The starting design is a nanobody that sits against a helix and neighbouring strands of excinuclease ABC subunit C from a Verrucomicrobiota bacterium.

Target: MRYNCRRAEYCYVYVLRSQADHPFYVGLTRDLPTRLQAHNDGRANSTKKRRPFELVYWEGCRNKSDAAQRERYLKTAWGKRYIKNRLRCYLTG

Starting nanobody: QVQLVESGGGLVQAEGSLRLSCLVSGDSIDGYVVGWYRQAPGKQREFVARILNPPFINYADSVRGRFTISKDNSKKTLYLQMGSLQPEDTAVYYCRLSSRGSYWGQGTQVTVSS

Computed backbone of the complex, before any changes:
Amino acid sequence: MRYNCRRAEYCYVYVLRSQADHPFYVGLTRDLPTRLQAHNDGRANSTKKRRPFELVYWEGCRNKSDAAQRERYLKTAWGKRYIKNRLRCYLTG
Amino acid sequence: QVQLVESGGGLVQAEGSLRLSCLVSGDSIDGYVVGWYRQAPGKQREFVARILNPPFINYADSVRGRFTISKDNSKKTLYLQMGSLQPEDTAVYYCRLSSRGSYWGQGTQVTVSS
Repeated sequence: MRYNCRRAEYCYVYVLRSQADHPFYVGLTRDLPTRLQAHNDGRANSTKKRRPFELVYWEGCRNKSDAAQRERYLKTAWGKRYIKNRLRCYLTG
Repeated sequence: QVQLVESGGGLVQAEGSLRLSCLVSGDSIDGYVVGWYRQAPGKQREFVARILNPPFINYADSVRGRFTISKDNSKKTLYLQMGSLQPEDTAVYYCRLSSRGSYWGQGTQVTVSS
């Protein structure tokens, strides 16, 4: 399904790092603050046991389908290795 | 342990301005959502503004254009610049950090007289 983002709005593929168990969580949203707050408030069952989450990376694009394809890639082991390498200084530093 | 301490409240005339501060200790604010809420007497606590790096910001409709949220990650401090204040802005203002759950400050009173 293809979504139309408004001209001034972006679709965000975001990466969270769990402080409890450290694997990345990858998601897609148009409203990052609201979505991250929901995760850390325990309002998302899939993530509430891994709180807290820190936002460590995001990408914005203007088409939802392009963002969804990127989200799927970043959820794979190869995509998570890419993110780990991309953020090497932050994660070690 | 995480502590949040608000300051900058007080009595101000309508159309006046105030700047609130919230110092966060015991945790980083850089990658987490921090924000302001307020509670008027006899009312439920309501959302005012929230911020997440880089500048992802939400405002309640009632304050959009009059209030500005900002933060300084190195000082672990959250700010709320309040302008064009009206009596209906009178409330206790709370800062909130969303990390290992919700952490709240003790609140600071803002009173806007007509």

The binder's Val33, Leu52 and Phe56 cover a hydrophobic patch around the target's Pro33, while its Tyr37, Arg50, Asn58 and Arg96 make polar contacts along the helix. All structures and binding effects here are computed, not measured. Each mutant alters the parent, meaning the best binder so far.

Q: Asn53 grazes target Leu55, and Ser99 grazes target Asn40 and Pro52. What comes of mutating asparagine 53 to glutamine and serine 99 to glutamate?

A: The pair is predicted to be harmless, but brings no gain, so the parent stays. Glu99 rests on target Pro52 and Gln53 remains peripheral, suggesting room for longer side chains.

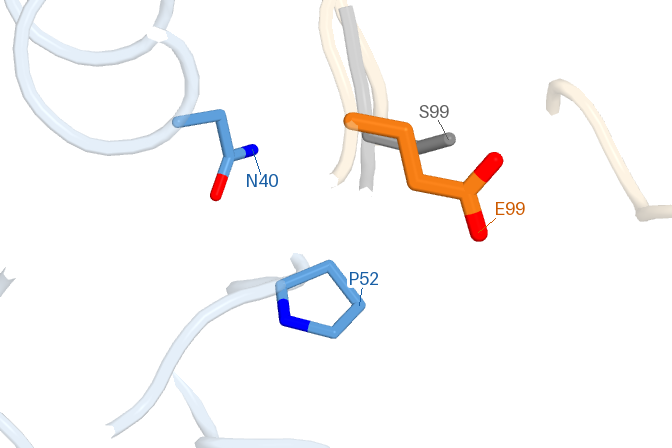
Serine 99 to glutamate, with the old side chain gray, the new one orange, and target Asn40 and Pro52 blue. Dashes in these pictures mark polar contacts in a single prediction; the text goes by what most predictions agree on, which may be fewer bonds.

Q: Leu52 nestles among target Leu32, Pro33, Leu36 and Leu55, and Ser102 hydrogen-bonds to target Asp41. What about leucine 52 to histidine with serine 102 to aspartate?

A: This is predicted to be very harmful, and no reliable pose emerges. Burying a polar ring among leucines, or placing an acid beside target Asp41, could be responsible.

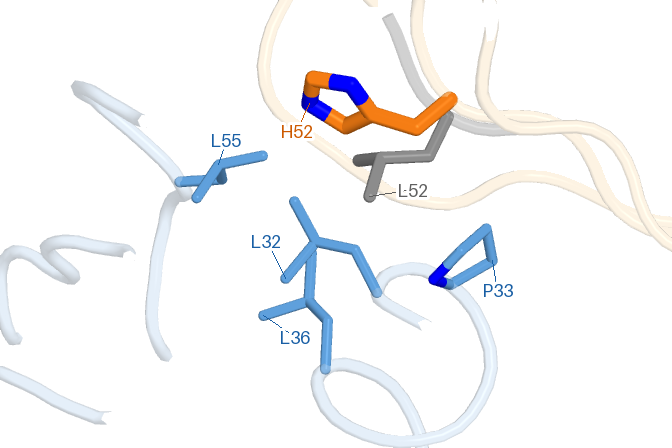
Leucine 52 to histidine, among target Leu32, Pro33, Leu36 and Leu55.

Q: Gly31 and Ser98 make backbone hydrogen bonds with target Leu55 and Asn40, respectively. How do glycine 31 to tyrosine and serine 98 to histidine fare?

A: They are predicted to be harmless. Tyr31 meets target Glu54 and Tyr90, and His98 bonds to target Asp41, but binder Tyr37 loses its bond to target Gln37, perhaps offsetting these gains.

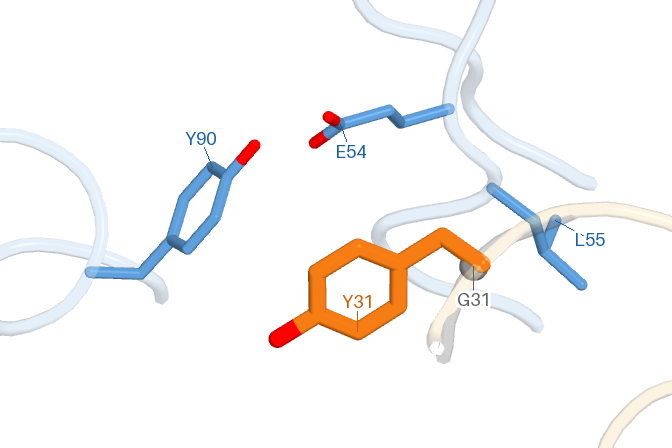
Glycine 31 to tyrosine, near target Glu54, Leu55 and Tyr90.

Q: Val33 lies against target Pro33, Leu36 and Gln37, sharing the patch with binder Leu52. What follows from valine 33 to serine and leucine 52 to valine?

A: The mutations are predicted to be harmful. Ser33 hydrogen-bonds to the backbone of target Pro33 but leaves Leu36, and Val52 falls short of target Leu32. Thinner hydrophobic packing probably outweighs the new bond.

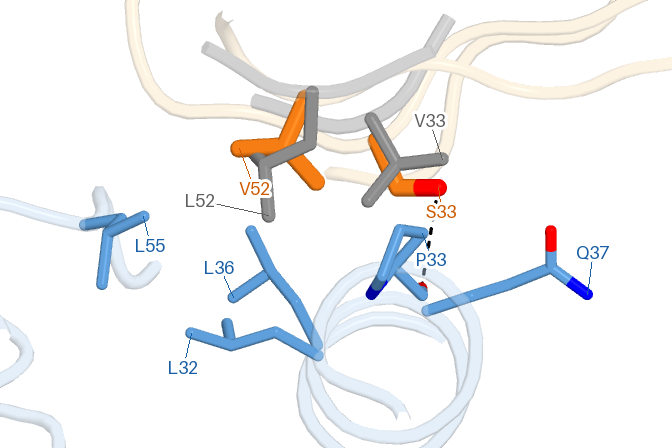
Valine 33 to serine and leucine 52 to valine, near target Leu32, Pro33 and Leu36.

Q: Ser102 bonds to target Asp41. What does serine 102 to glycine do?

A: Removing the side chain is predicted to be harmless. Gly102 only skims target Asp41, while binder Arg100 gains bonds to the target's backbone, which may compensate.

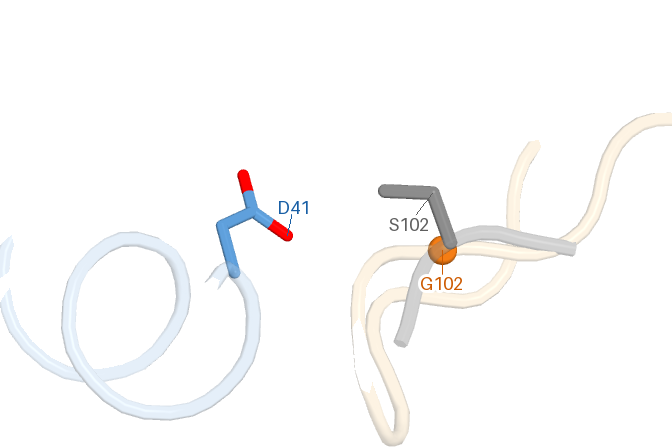
Serine 102 to glycine, beside target Asp41.

Q: Val33 covers target Pro33, Leu36 and Gln37. What does valine 33 to glycine do?

A: This single mutation is predicted to be severely harmful. No dependable binding arrangement remains, probably because glycine leaves a cavity against the helix.

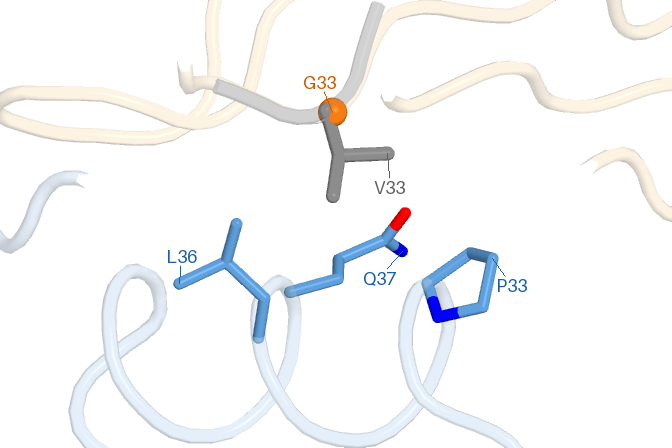
Valine 33 to glycine, against target Pro33, Leu36 and Gln37.

Q: Arg100, in CDR3, leans on target Pro52. How does arginine 100 to glycine fare?

A: It is predicted to be harmless. Gly100 hardly reaches the target, but neighbouring Gly101 gains a backbone bond with target Asn40, possibly replacing the lost packing.

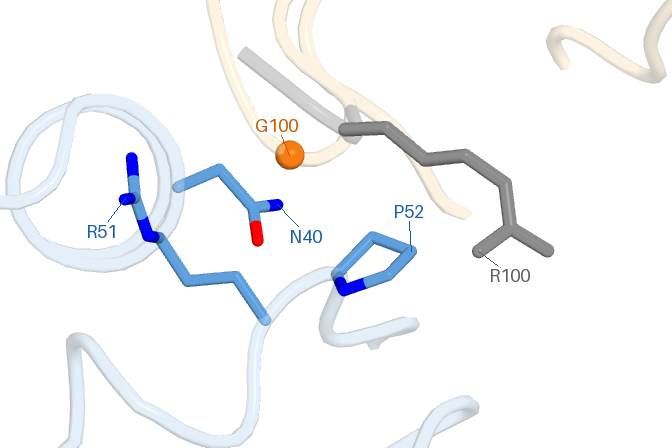
Arginine 100 to glycine, near target Asn40, Arg51 and Pro52.

Q: Tyr32 rests on target Phe53 and Glu54, while Ile57 brushes target Pro33. What about tyrosine 32 to lysine with isoleucine 57 to leucine?

A: Together they are predicted to be helpful, and both carry forward. Lys32 hydrogen-bonds to target Gln19, binder Ser98 engages target Gln37, and Leu57 stays marginal. The long, polar lysine seems the likelier contributor, though it is not tested alone.

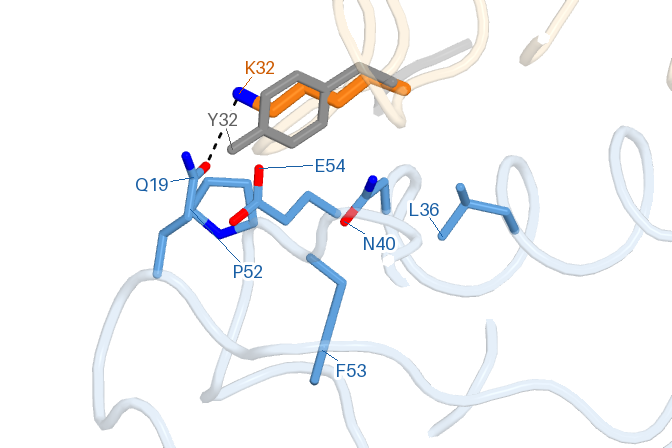
Tyrosine 32 to lysine, near target Gln19, Phe53 and Glu54.

Q: Phe56 contacts target Tyr12, Leu32, Pro33 and Trp58. What is the effect of phenylalanine 56 to isoleucine?

A: The swap is predicted to be harmful. Ile56 misses target Tyr12, and binder Asn58 loses its bond to target Thr34. A flat ring probably fits this aromatic corner better than a branched chain.

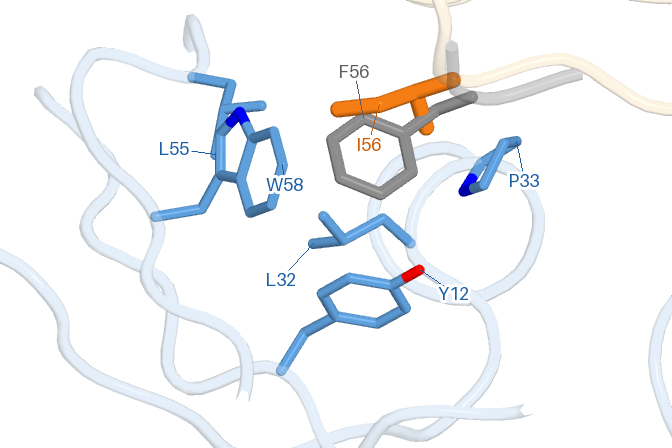
Phenylalanine 56 to isoleucine, among target Tyr12, Leu32, Pro33 and Trp58.

Q: Asp30 grazes target Glu54, and Lys32 bonds to target Gln19. What follows from aspartate 30 to tyrosine and lysine 32 to tyrosine?

A: This combination is predicted to be very harmful. Tyr30 adds little contact, Tyr32 returns to target Phe53 and Glu54, and binder Ser98 loses its hold on target Gln37 and Asp41. That fits a preference for Lys32, although Tyr30 may also contribute.

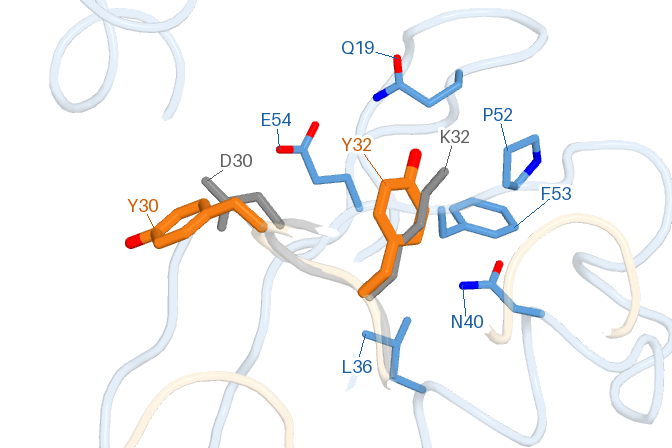
Aspartate 30 and lysine 32 to tyrosine, near target Gln19, Phe53 and Glu54.

Q: Val33 sits on target Pro33, Leu36 and Gln37, and Leu57 skims that proline. How do valine 33 to isoleucine and leucine 57 to valine fare?

A: They are predicted to be strongly harmful. Ile33 keeps valine's partners, but Lys32 loses target Gln19 and Ser98 rearranges at target Gln37. The extra bulk may disturb the surrounding fit.

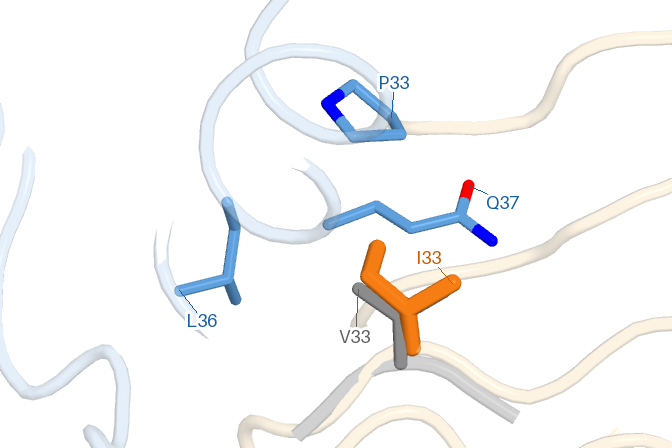
Valine 33 to isoleucine, against target Pro33, Leu36 and Gln37.

Q: Lys32 reaches target Gln19 while Val33 meets the helix. What about lysine 32 to leucine with valine 33 to tryptophan?

A: The pair is predicted to be very harmful, leaving no trustworthy pose. Leucine cannot make lysine's hydrogen bond, and tryptophan is probably too large for valine's space.

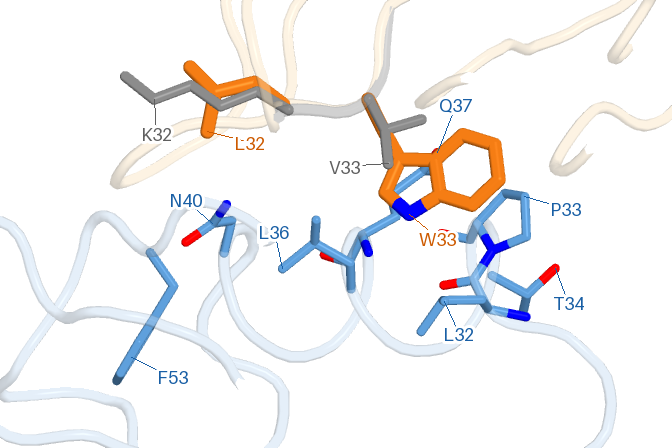
Lysine 32 to leucine and valine 33 to tryptophan, overlaid on the parent's pose near target Pro33, Leu36 and Gln37.

Q: Ser99 lightly touches target Asn40, Arg51 and Pro52, and Ser102 bonds to target Asp41. What do serine 99 to histidine and serine 102 to tyrosine do?

A: These mutations are predicted to be harmful. His99 settles on target Pro52, and Tyr102 gives up the hydrogen bond. Since glycine lost that bond without penalty, added bulk is the likelier cause.

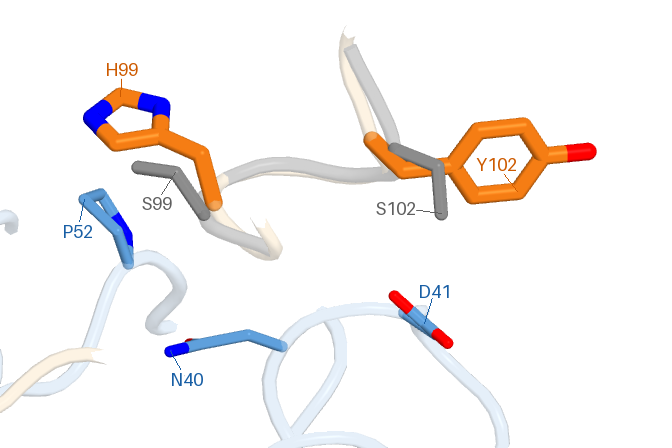
Serine 99 to histidine and serine 102 to tyrosine, near target Asn40, Asp41 and Pro52.

Q: Phe56 occupies the corner by target Tyr12 and Trp58, and Ser102 bonds to target Asp41. What about phenylalanine 56 to histidine with serine 102 to glycine?

A: This is predicted to be helpful, and the mutant becomes the parent. His56 keeps phenylalanine's partners, Gly102 skims target Asp41, and binder Arg96 no longer lies near target Arg43. Less repulsion may help, but glycine alone gave that relief earlier without benefit, suggesting a role for the smaller, more polar ring.

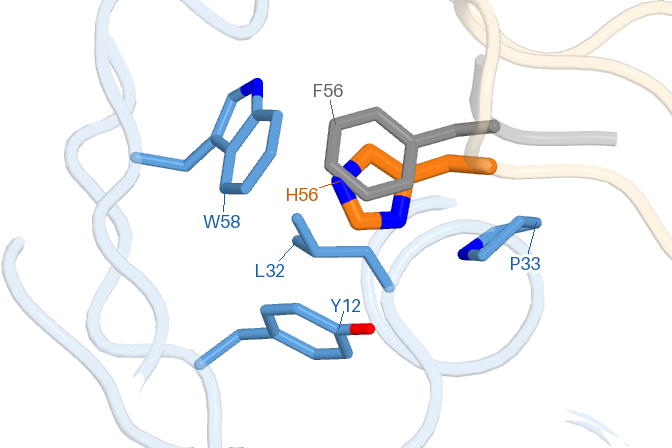
Phenylalanine 56 to histidine, among target Tyr12, Leu32, Pro33 and Trp58.

Q: Val33 and His56 both press on the patch around target Pro33. What follows from valine 33 to asparagine and histidine 56 to serine?

A: The result is predicted to be severely harmful, and the binder cannot be placed reliably. Small polar side chains probably cover this hydrophobic surface poorly.

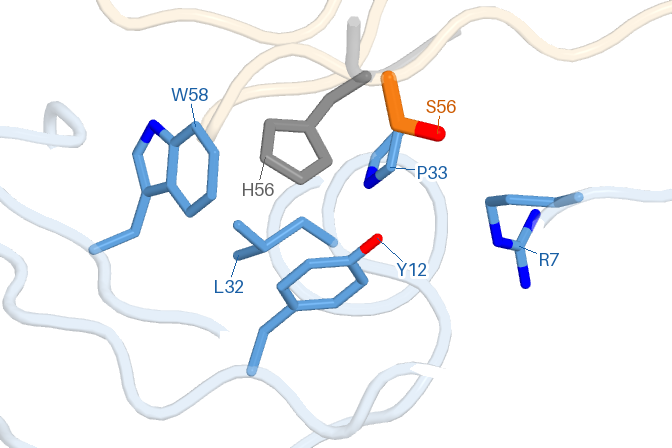
Histidine 56 to serine, overlaid on the parent's pose near target Tyr12, Pro33 and Trp58.

Q: Val33 and Leu52 share target Pro33 and Leu36. How do valine 33 to proline and leucine 52 to proline fare?

A: The prolines are predicted to be very harmful. No convincing pose is found, perhaps because they distort the binder's backbone as well as its packing.

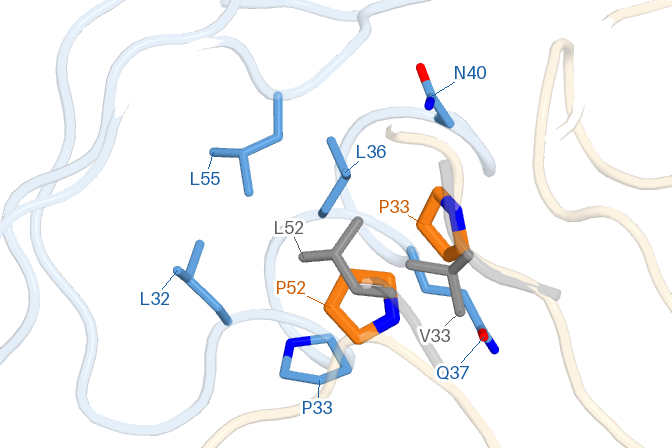
Valine 33 and leucine 52 to proline, overlaid on the parent's pose near target Pro33, Leu36 and Leu55.

Q: Asn53 has no consistent target contact in this parent. What does asparagine 53 to threonine do?

A: It is predicted to be helpful and is carried forward. Thr53 merely brushes target Leu55 and Trp58, so the contacts do not explain the gain.

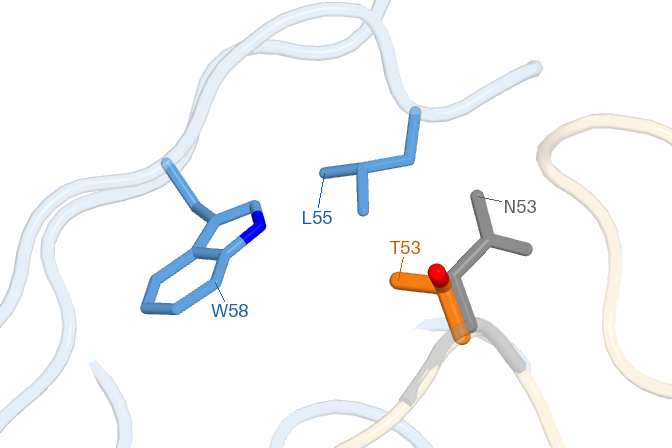
Asparagine 53 to threonine, near target Leu55 and Trp58.

Q: His56 contacts target Tyr12, Leu32, Pro33 and Trp58, while Ser99 skirts target Asn40, Arg51 and Pro52. What about histidine 56 to phenylalanine with serine 99 to alanine?

A: Together they are predicted to be harmful. Both positions keep their partners, but binder Pro55 loses its packing against target Trp58. Histidine may seat CDR2 better, although an effect of alanine cannot be excluded.

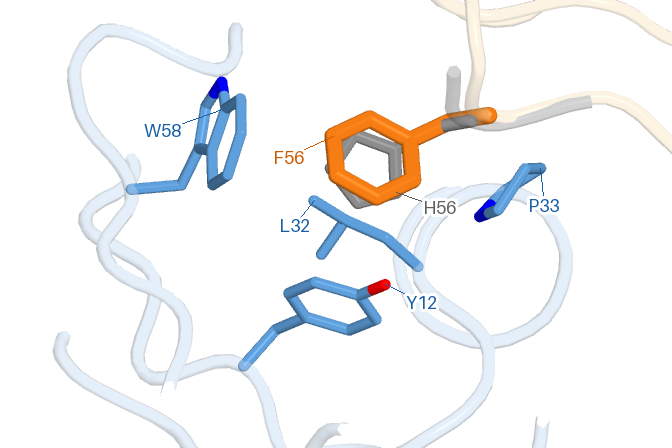
Histidine 56 to phenylalanine, among target Tyr12, Leu32, Pro33 and Trp58.

Q: Val33 meets target Pro33, Leu36 and Gln37, and Gly102 grazes target Asp41. What comes of valine 33 to isoleucine and glycine 102 to aspartate?

A: This is predicted to be strongly harmful. The binder shifts, Ile33 leaves target Gln37, Asp102 finds no steady partner, and hydrogen bonds to target Gln19, Thr34 and Gln37 are lost. Crowding at the helix and repulsion from target Asp41 are both plausible.

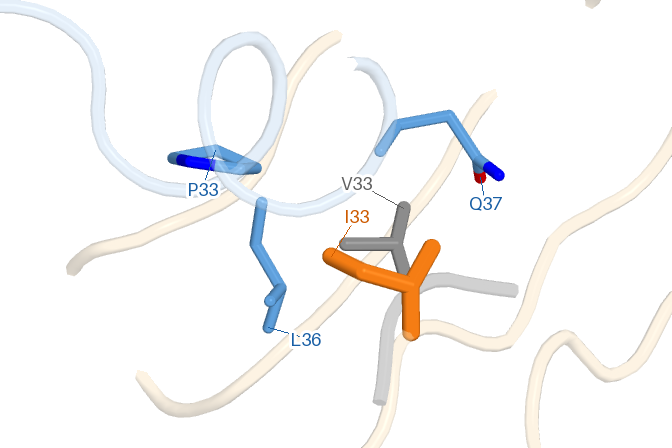
Valine 33 to isoleucine, beside target Pro33, Leu36 and Gln37.

The best design combines Lys32, Thr53, His56, Leu57 and Gly102. It is predicted to be far better than the start, with a confidently modelled interface.

Final nanobody: QVQLVESGGGLVQAEGSLRLSCLVSGDSIDGKVVGWYRQAPGKQREFVARILTPPHLNYADSVRGRFTISKDNSKKTLYLQMGSLQPEDTAVYYCRLSSRGGYWGQGTQVTVSS

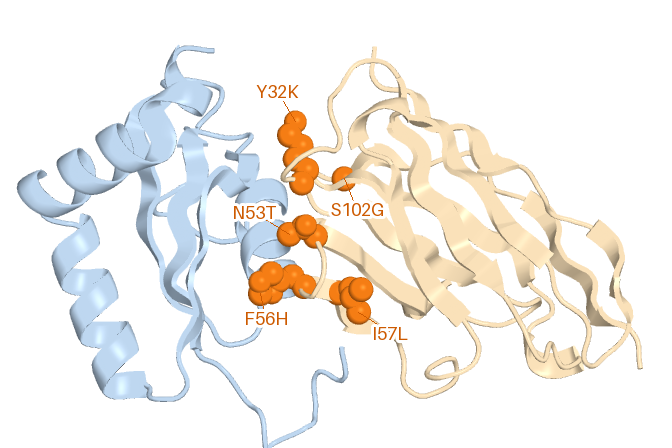
The final complex, with the target pale blue, the binder pale orange and the mutated side chains as orange spheres.

Against this target, the predictions favor a closely fitted hydrophobic centre: binder Val33 and Leu52 over target Pro33 and Leu36, and a ring at binder position 56, apparently best as histidine, by target Tyr12 and Trp58. Around it, the favored design places polar partners: Lys32 for target Gln19, Tyr37, Arg50 and Asn58 for target Thr34 and Gln37, and Arg96 and Ser98 for target Asp41. The backbones of binder Gly31 and Gly101 pair with target Leu55 and Asn40. Threonine is favored at binder position 53, while positions 100 and 102 tolerate glycine.

The predictions argue against replacing binder Val33 or Leu52, removing the ring at 56, placing aspartate at 102, or putting large rings at both 99 and 102. Most of these warnings rest on paired mutations; the most direct are against glycine at 33 and isoleucine at 56.